The target is a DUF6504 domain-containing protein from Arsenicicoccus.

Target sequence: MRRCEDTIEVRYELRQEGRPVQFIWRGRLYDVRSVVDHWRERRPWWREVPDTRSITPADLEEEVWRVEAAPGRSGSLGVYDLAVRGSRWQLVRLSD

Starting nanobody, numbered sequentially along the chain: QVQLQESGGGLVQPGGSLRLSCSASGSISSFILMGWYRQALGKQRELVANILSESSIYYIDSVKGRFTISRDNAKNMVYLQMNSLKPEDTAVYFCNAQPAARSIGEPSDEYWGQGTQVTVSS

This is the structural model for those sequences.
Amino acid sequence: MRRCEDTIEVRYELRQEGRPVQFIWRGRLYDVRSVVDHWRERRPWWREVPDTRSITPADLEEEVWRVEAAPGRSGSLGVYDLAVRGSRWQLVRLSD
Amino acid sequence: QVQLQESGGGLVQPGGSLRLSCSASGSISSFILMGWYRQALGKQRELVANILSESSIYYIDSVKGRFTISRDNAKNMVYLQMNSLKPEDTAVYFCNAQPAARSIGEPSDEYWGQGTQVTVSS
Repeated sequence: MRRCEDTIEVRYELRQEGRPVQFIWRGRLYDVRSVVDHWRERRPWWREVPDTRSITPADLEEEVWRVEAAPGRSGSLGVYDLAVRGSRWQLVRLSD
Repeated sequence: QVQLQESGGGLVQPGGSLRLSCSASGSISSFILMGWYRQALGKQRELVANILSESSIYYIDSVKGRFTISRDNAKNMVYLQMNSLKPEDTAVYFCNAQPAARSIGEPSDEYWGQGTQVTVSS
């Protein structure tokens, strides 16, 4: 899969622990067709950690959703890794 | 369920400005991506700009800094302010709307206006 660090907007199901349904990437709406996997990843701590003692391990983790999605009804299906931390989502890897 | 009507196209000299308007009516859901596409003669339709909210706006590189998309939810209007127009901006401009899907596996619907001609004279 190719790497990416693009900020995205994600619509998710209210009762499914934030399971993504749609996202907007580079101005196009992608419909999530299926969820392939769901796990947690650690951010590279040597790059992002401020010099504070209040940072917990959870502050360095993000939740990742691997989804199959397409832009519209006739668009090509691809695989997308959508990462979330707090309320912020990023597209971090893709294979389209 | 959503009906779109464009207005504001016309003929303008290079460097000129136009403001396109899109009126939306019908059932409008809470997660509608709206925007503008254009199609030049002999070319494929291409995205110009999309807006979900004031904090979620996208432009293609060729129009950044010249075009501004905005939205008035109270009036169900989307606008495209086009400044510093160039001959290569000549096209039919289409309003587009995509409401929210209800669940995983349901593709969202897509609505189009009839288009409005923008011509930038040589």

All structures and outcomes here come from computational prediction, and real binding may differ.

## Design 1: positions 106 and 108

Changing the binder's CDR3 glutamate 106 to lysine and serine 108 to asparagine was predicted to destabilize the complex. Ser108 had hydrogen-bonded to target Asp31 through backbone and side chain, while Glu106 had no steady partner. The model could not place this variant reliably, leaving the cause unresolved.

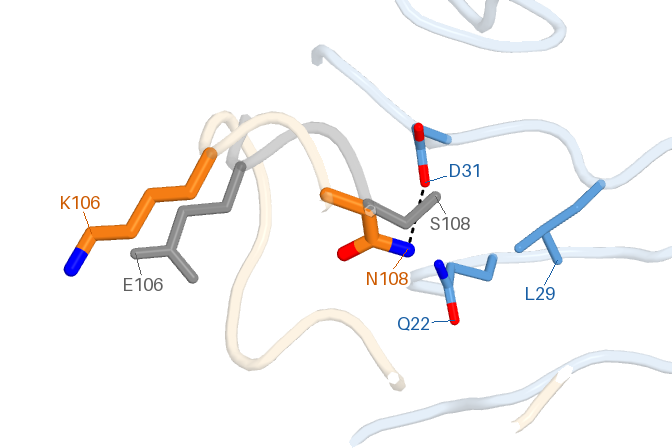
Serine 108 to asparagine and glutamate 106 to lysine, with old side chains gray, new ones orange, and target Gln22, Leu29 and Asp31 blue. Dashes in these pictures mark polar contacts in a single prediction; the description keeps to bonds found in a majority of the models.

## Design 2: positions 31, 58 and 103

With phenylalanine 31 to leucine (CDR1), tyrosine 58 to leucine (CDR2) and serine 103 to asparagine (CDR3), predicted affinity fell. Phe31 had rested against target Arg11, and Tyr58 against the Arg26–Gly27 loop. Losing two aromatic faces may have mattered, but no dependable binding arrangement emerged.

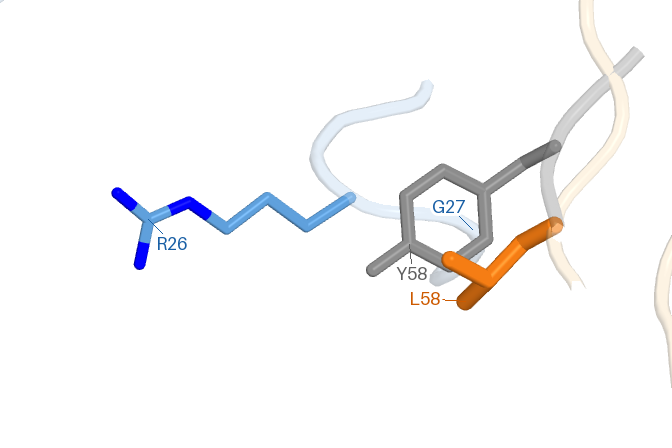
Tyrosine 58 to leucine, with target Arg26 and Gly27.

## Design 3: position 31

Phenylalanine 31 to glutamate left predicted affinity about level, and the starting design stayed. Ring packing on target Arg11 gave way to a hydrogen bond from Glu31's backbone, while binder Ala101 lost its own bond to that arginine. The ring appeared dispensable.

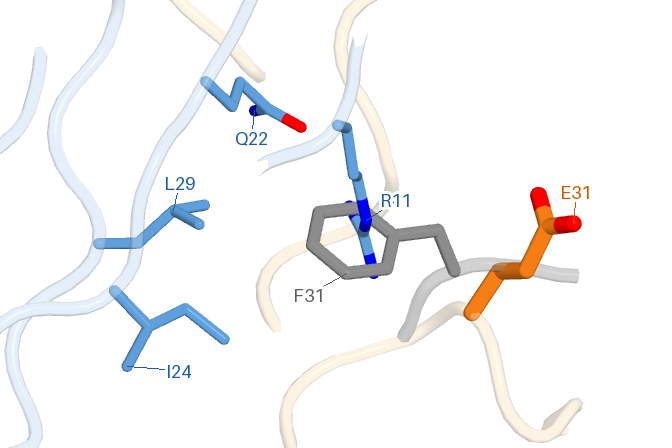
Phenylalanine 31 to glutamate, with target Arg11, Gln22, Ile24 and Leu29.

## Design 4: positions 104 and 107

In CDR3, isoleucine 104 to valine and proline 107 to isoleucine were predicted to stabilize the complex greatly, making this the best design so far. Val104 kept target Arg19, Val21 and Val32 and added Ser34 and Val35. Ile107 touched Arg33 as well as Arg73, and binder Ile32 replaced Phe31 against Arg11. Both new side chains are β-branched and may suit lying along the target's strand, though neither was tested alone.

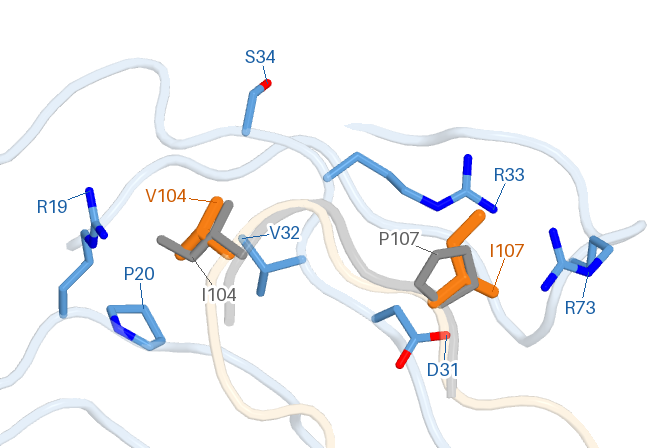
Isoleucine 104 to valine and proline 107 to isoleucine, with target Arg19, Asp31, Val32, Arg33, Ser34 and Arg73.

## Design 5: positions 58, 104 and 108

Predicted affinity fell sharply with tyrosine 58 to arginine, valine 104 to threonine and serine 108 to asparagine. The model found no convincing placement. Arginine put positive charge near target Arg26, and threonine brought a hydroxyl to a valine-rich patch; either could have been costly.

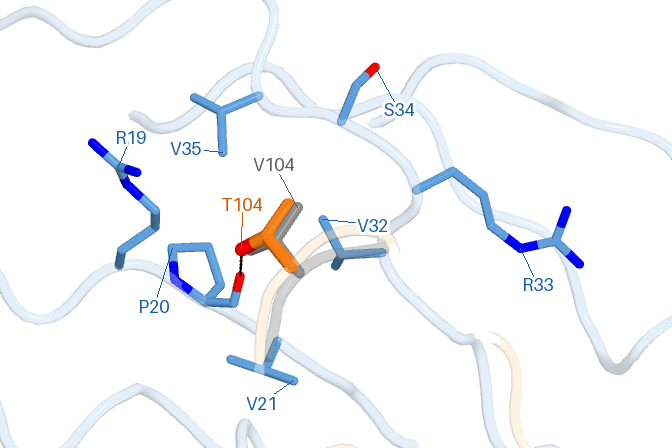
Valine 104 to threonine, with target Arg19, Val21, Val32, Ser34 and Val35.

## Design 6: positions 102 to 104

Arginine 102 to alanine, serine 103 to phenylalanine and valine 104 to proline were predicted to destabilize the complex strongly. The first two positions had only grazed the target. Pro104 touched Glu13 and Val21 but lost valine's other partners, possibly because proline restricts the backbone. Binder Ile32 also left Arg11, and Ala101 stopped packing against Gln22.

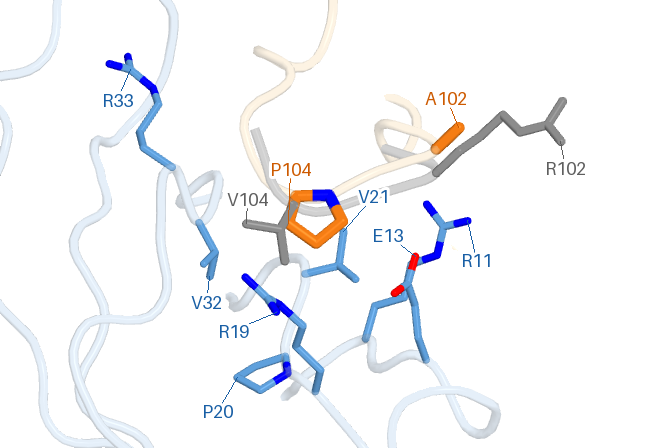
Valine 104 to proline and arginine 102 to alanine, with target Arg11, Glu13, Arg19, Val21 and Val32.

## Design 7: position 50

When CDR2 asparagine 50 became glycine, predicted affinity fell. Asn50 had lain against target Gly27 and hydrogen-bonded to its backbone, and glycine has no side chain to do either. New contacts from binder Leu33 to Arg28 and Pro99 to Gln22 apparently did not compensate.

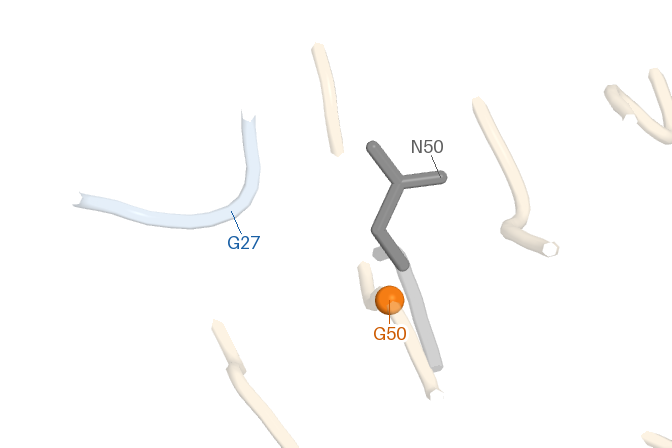
Asparagine 50 to glycine, with target Gly27.

## Design 8: position 106

Glutamate 106 to threonine was predicted to destabilize the complex. Both residues merely brushed target Asp31, so the contacts offer no explanation. Glutamate's charge might complement this arginine-rich surface from a distance.

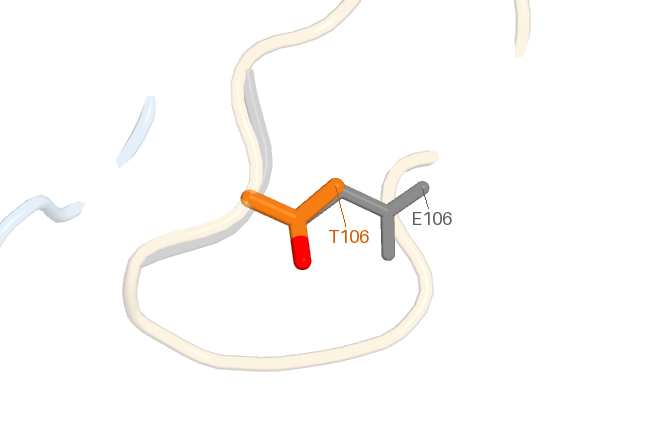
Glutamate 106 to threonine, with no target residue close enough to draw.

## Design 9: positions 56 and 109

Serine 56 to tyrosine (CDR2) with aspartate 109 to alanine (CDR3) made little difference to predicted affinity and was not kept. Tyr56 exchanged a hydrogen bond to target Glu9 for packing against Glu9 and Ile24, while Ala109 gave up the salt bridge to Arg73. These effects may have been small or offsetting.

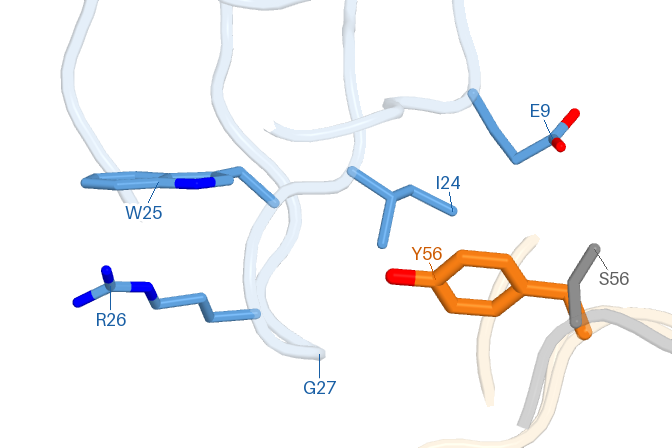
Serine 56 to tyrosine, with target Glu9, Ile24, Trp25, Arg26 and Gly27.

## Design 10: position 100

A steep fall in predicted affinity followed CDR3 alanine 100 to valine. Val100 still touched target Arg11, but binder Ile32 no longer did. The branched side chain may have crowded a space suited to a single methyl group.

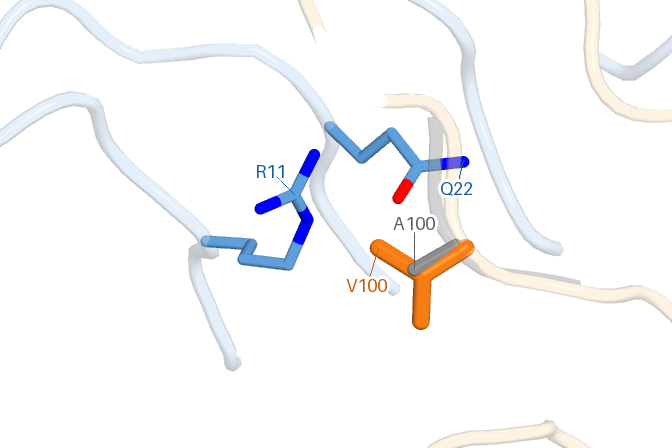
Alanine 100 to valine, with target Arg11 and Gln22.

## Design 11: positions 56, 99 and 103

Serine 56 to phenylalanine, proline 99 to valine and serine 103 to threonine left predicted stability essentially unchanged and were set aside. Phe56 traded serine's hydrogen bond for packing on target Glu9 and Ile24, Val99 stayed peripheral, and Thr103 gained a hydrogen bond to Glu13. Binder Asp109's salt bridge again disappeared without a net penalty.

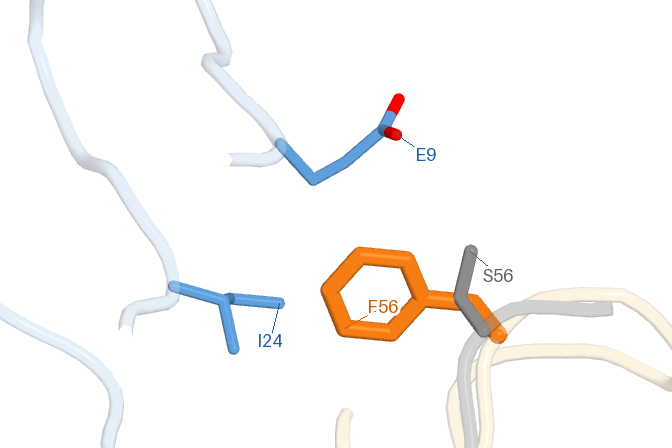
Serine 56 to phenylalanine, with target Glu9 and Ile24.

## Design 12: positions 56, 99 and 105

The combination of serine 56 to arginine, proline 99 to threonine and glycine 105 to isoleucine was predicted to destabilize the complex severely. Arg56 formed a salt bridge with target Glu9, and Thr99 made little contact. However, Gly105's backbone bond to target Val32 vanished, and binder Val104 lost Val32 and Ser34. A bulky residue at 105 plausibly pushed CDR3 off the strand, though that change was not isolated.

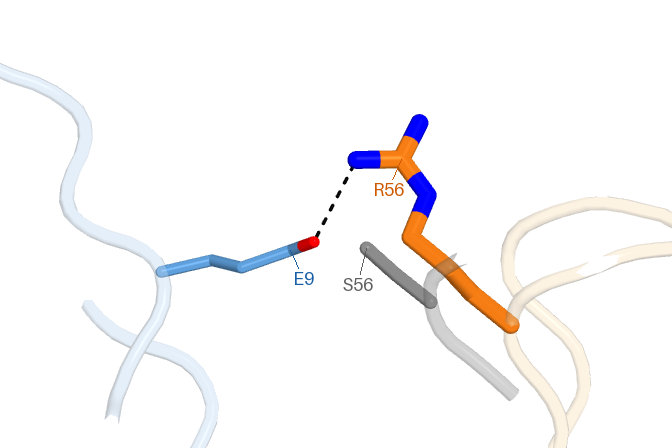
Serine 56 to arginine, with target Glu9.

## Design 13: position 98

With CDR3 glutamine 98 changed to tryptophan, predicted affinity fell a long way. Trp98 kept the contact with target Leu29 and added Gly72, so lost packing does not explain the result. The large ring may have fitted poorly.

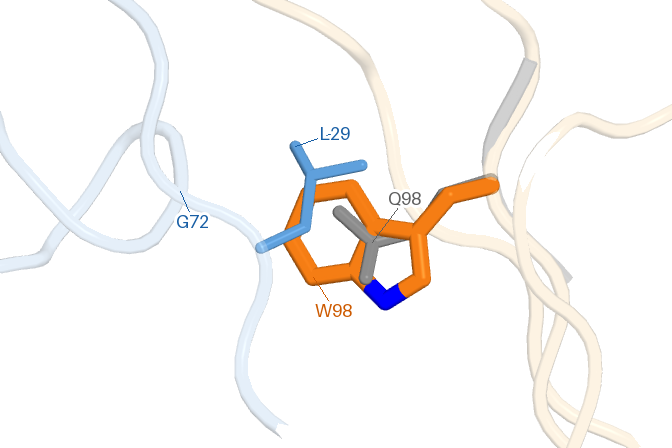
Glutamine 98 to tryptophan, with target Leu29 and Gly72.

## Design 14: position 101

Changing CDR3 alanine 101 to valine raised predicted affinity, and this became the best design so far. Its backbone bonds to target Arg11 and Gln22 persisted, as did packing against Gln22. With no new partner, the gain may reflect snugger packing or a steadier backbone.

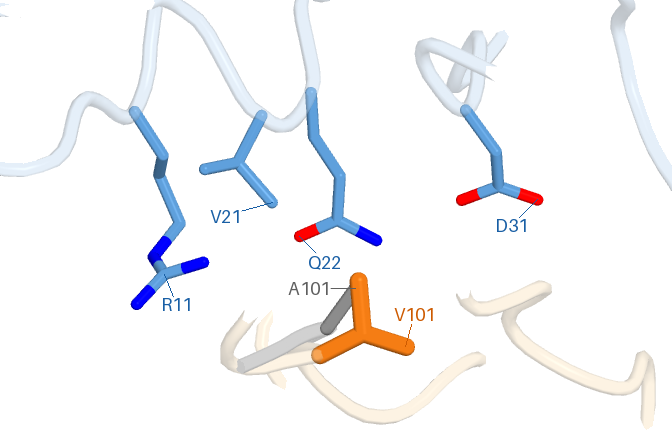
Alanine 101 to valine, with target Arg11, Val21, Gln22 and Asp31.

## Design 15: positions 100 and 104

Alanine 100 to serine and valine 104 to methionine were predicted to destabilize the complex markedly. Ser100 still touched target Arg11, while Met104 gained a backbone bond to Glu13 but lost Val21. Added polarity at 100 or a longer, flexible chain at 104 could have been responsible.

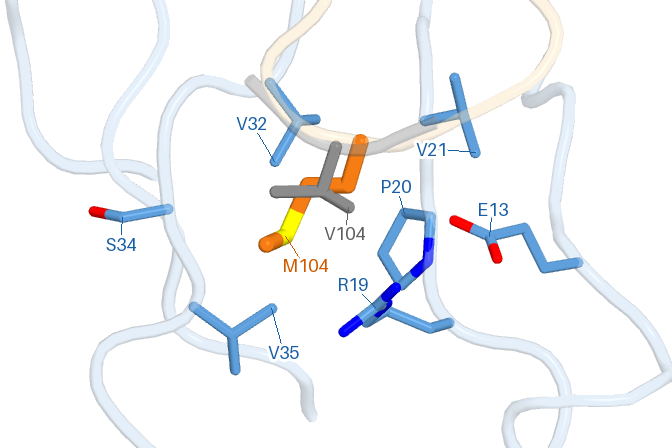
Valine 104 to methionine, with target Glu13, Arg19, Val21, Val32, Ser34 and Val35.

## Design 16: positions 28, 32 and 99

Predicted affinity rose with isoleucine 28 to threonine and isoleucine 32 to tyrosine in CDR1, plus proline 99 to aspartate, and all three were kept. Position 28 made no lasting contact before or after. Tyr32's broad ring extended the packing from target Arg11 to Ile24 and Leu29, and Asp99's backbone bonded to Gln22. Binder Val104 and Ser108 gained hydrogen bonds to Glu13 and Asp31 respectively, while Ser56 lost its bond to Glu9. No single change could be credited.

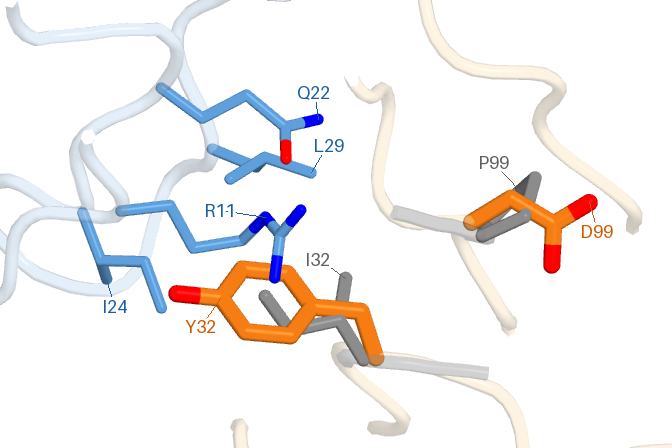
Isoleucine 32 to tyrosine and proline 99 to aspartate, with target Arg11, Gln22, Ile24 and Leu29.

## What the predictions favor

Design 16 was the best overall, with predicted affinity far above the start. It carried Thr28, Tyr32, Asp99, Val101, Val104 and Ile107.

Final sequence: QVQLQESGGGLVQPGGSLRLSCSASGSTSSFYLMGWYRQALGKQRELVANILSESSIYYIDSVKGRFTISRDNAKNMVYLQMNSLKPEDTAVYFCNAQDAVRSVGEISDEYWGQGTQVTVSS

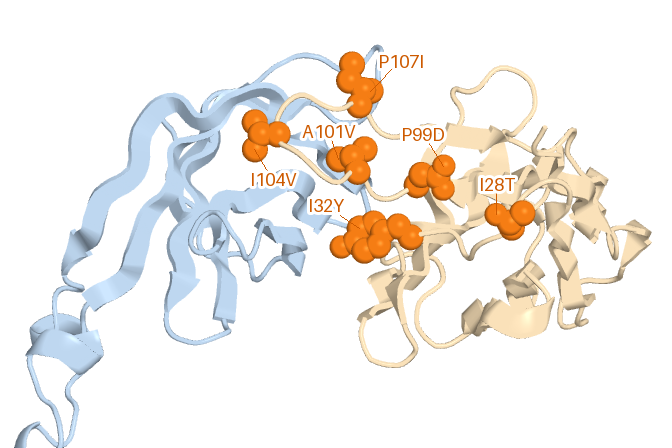
The final complex, with the target pale blue, the binder pale orange and changed side chains as orange spheres.

The predictions favor a CDR3 held along the target's strands by backbone hydrogen bonds: Asp99 and Val101 to Gln22, Val101 to Arg11, Val104 to Glu13, Gly105 to Val32 and Ser108 to Asp31. Around these, they favor compact nonpolar side chains, with alanine at 100, valine at 101 and 104, and isoleucine at 107. They also favor Tyr32 and Leu33 over target Ile24 and Leu29, and Asn50 and Tyr58 at the Arg26–Gly27 loop, although several of these preferences rest on combined changes.

They argue against valine at 100, tryptophan at 98, removing Asn50's side chain and replacing Glu106. More tentatively, they disfavor bulk at 105 and polar, long or proline residues at 104. Binder positions 31, 56 and 109 appeared more forgiving.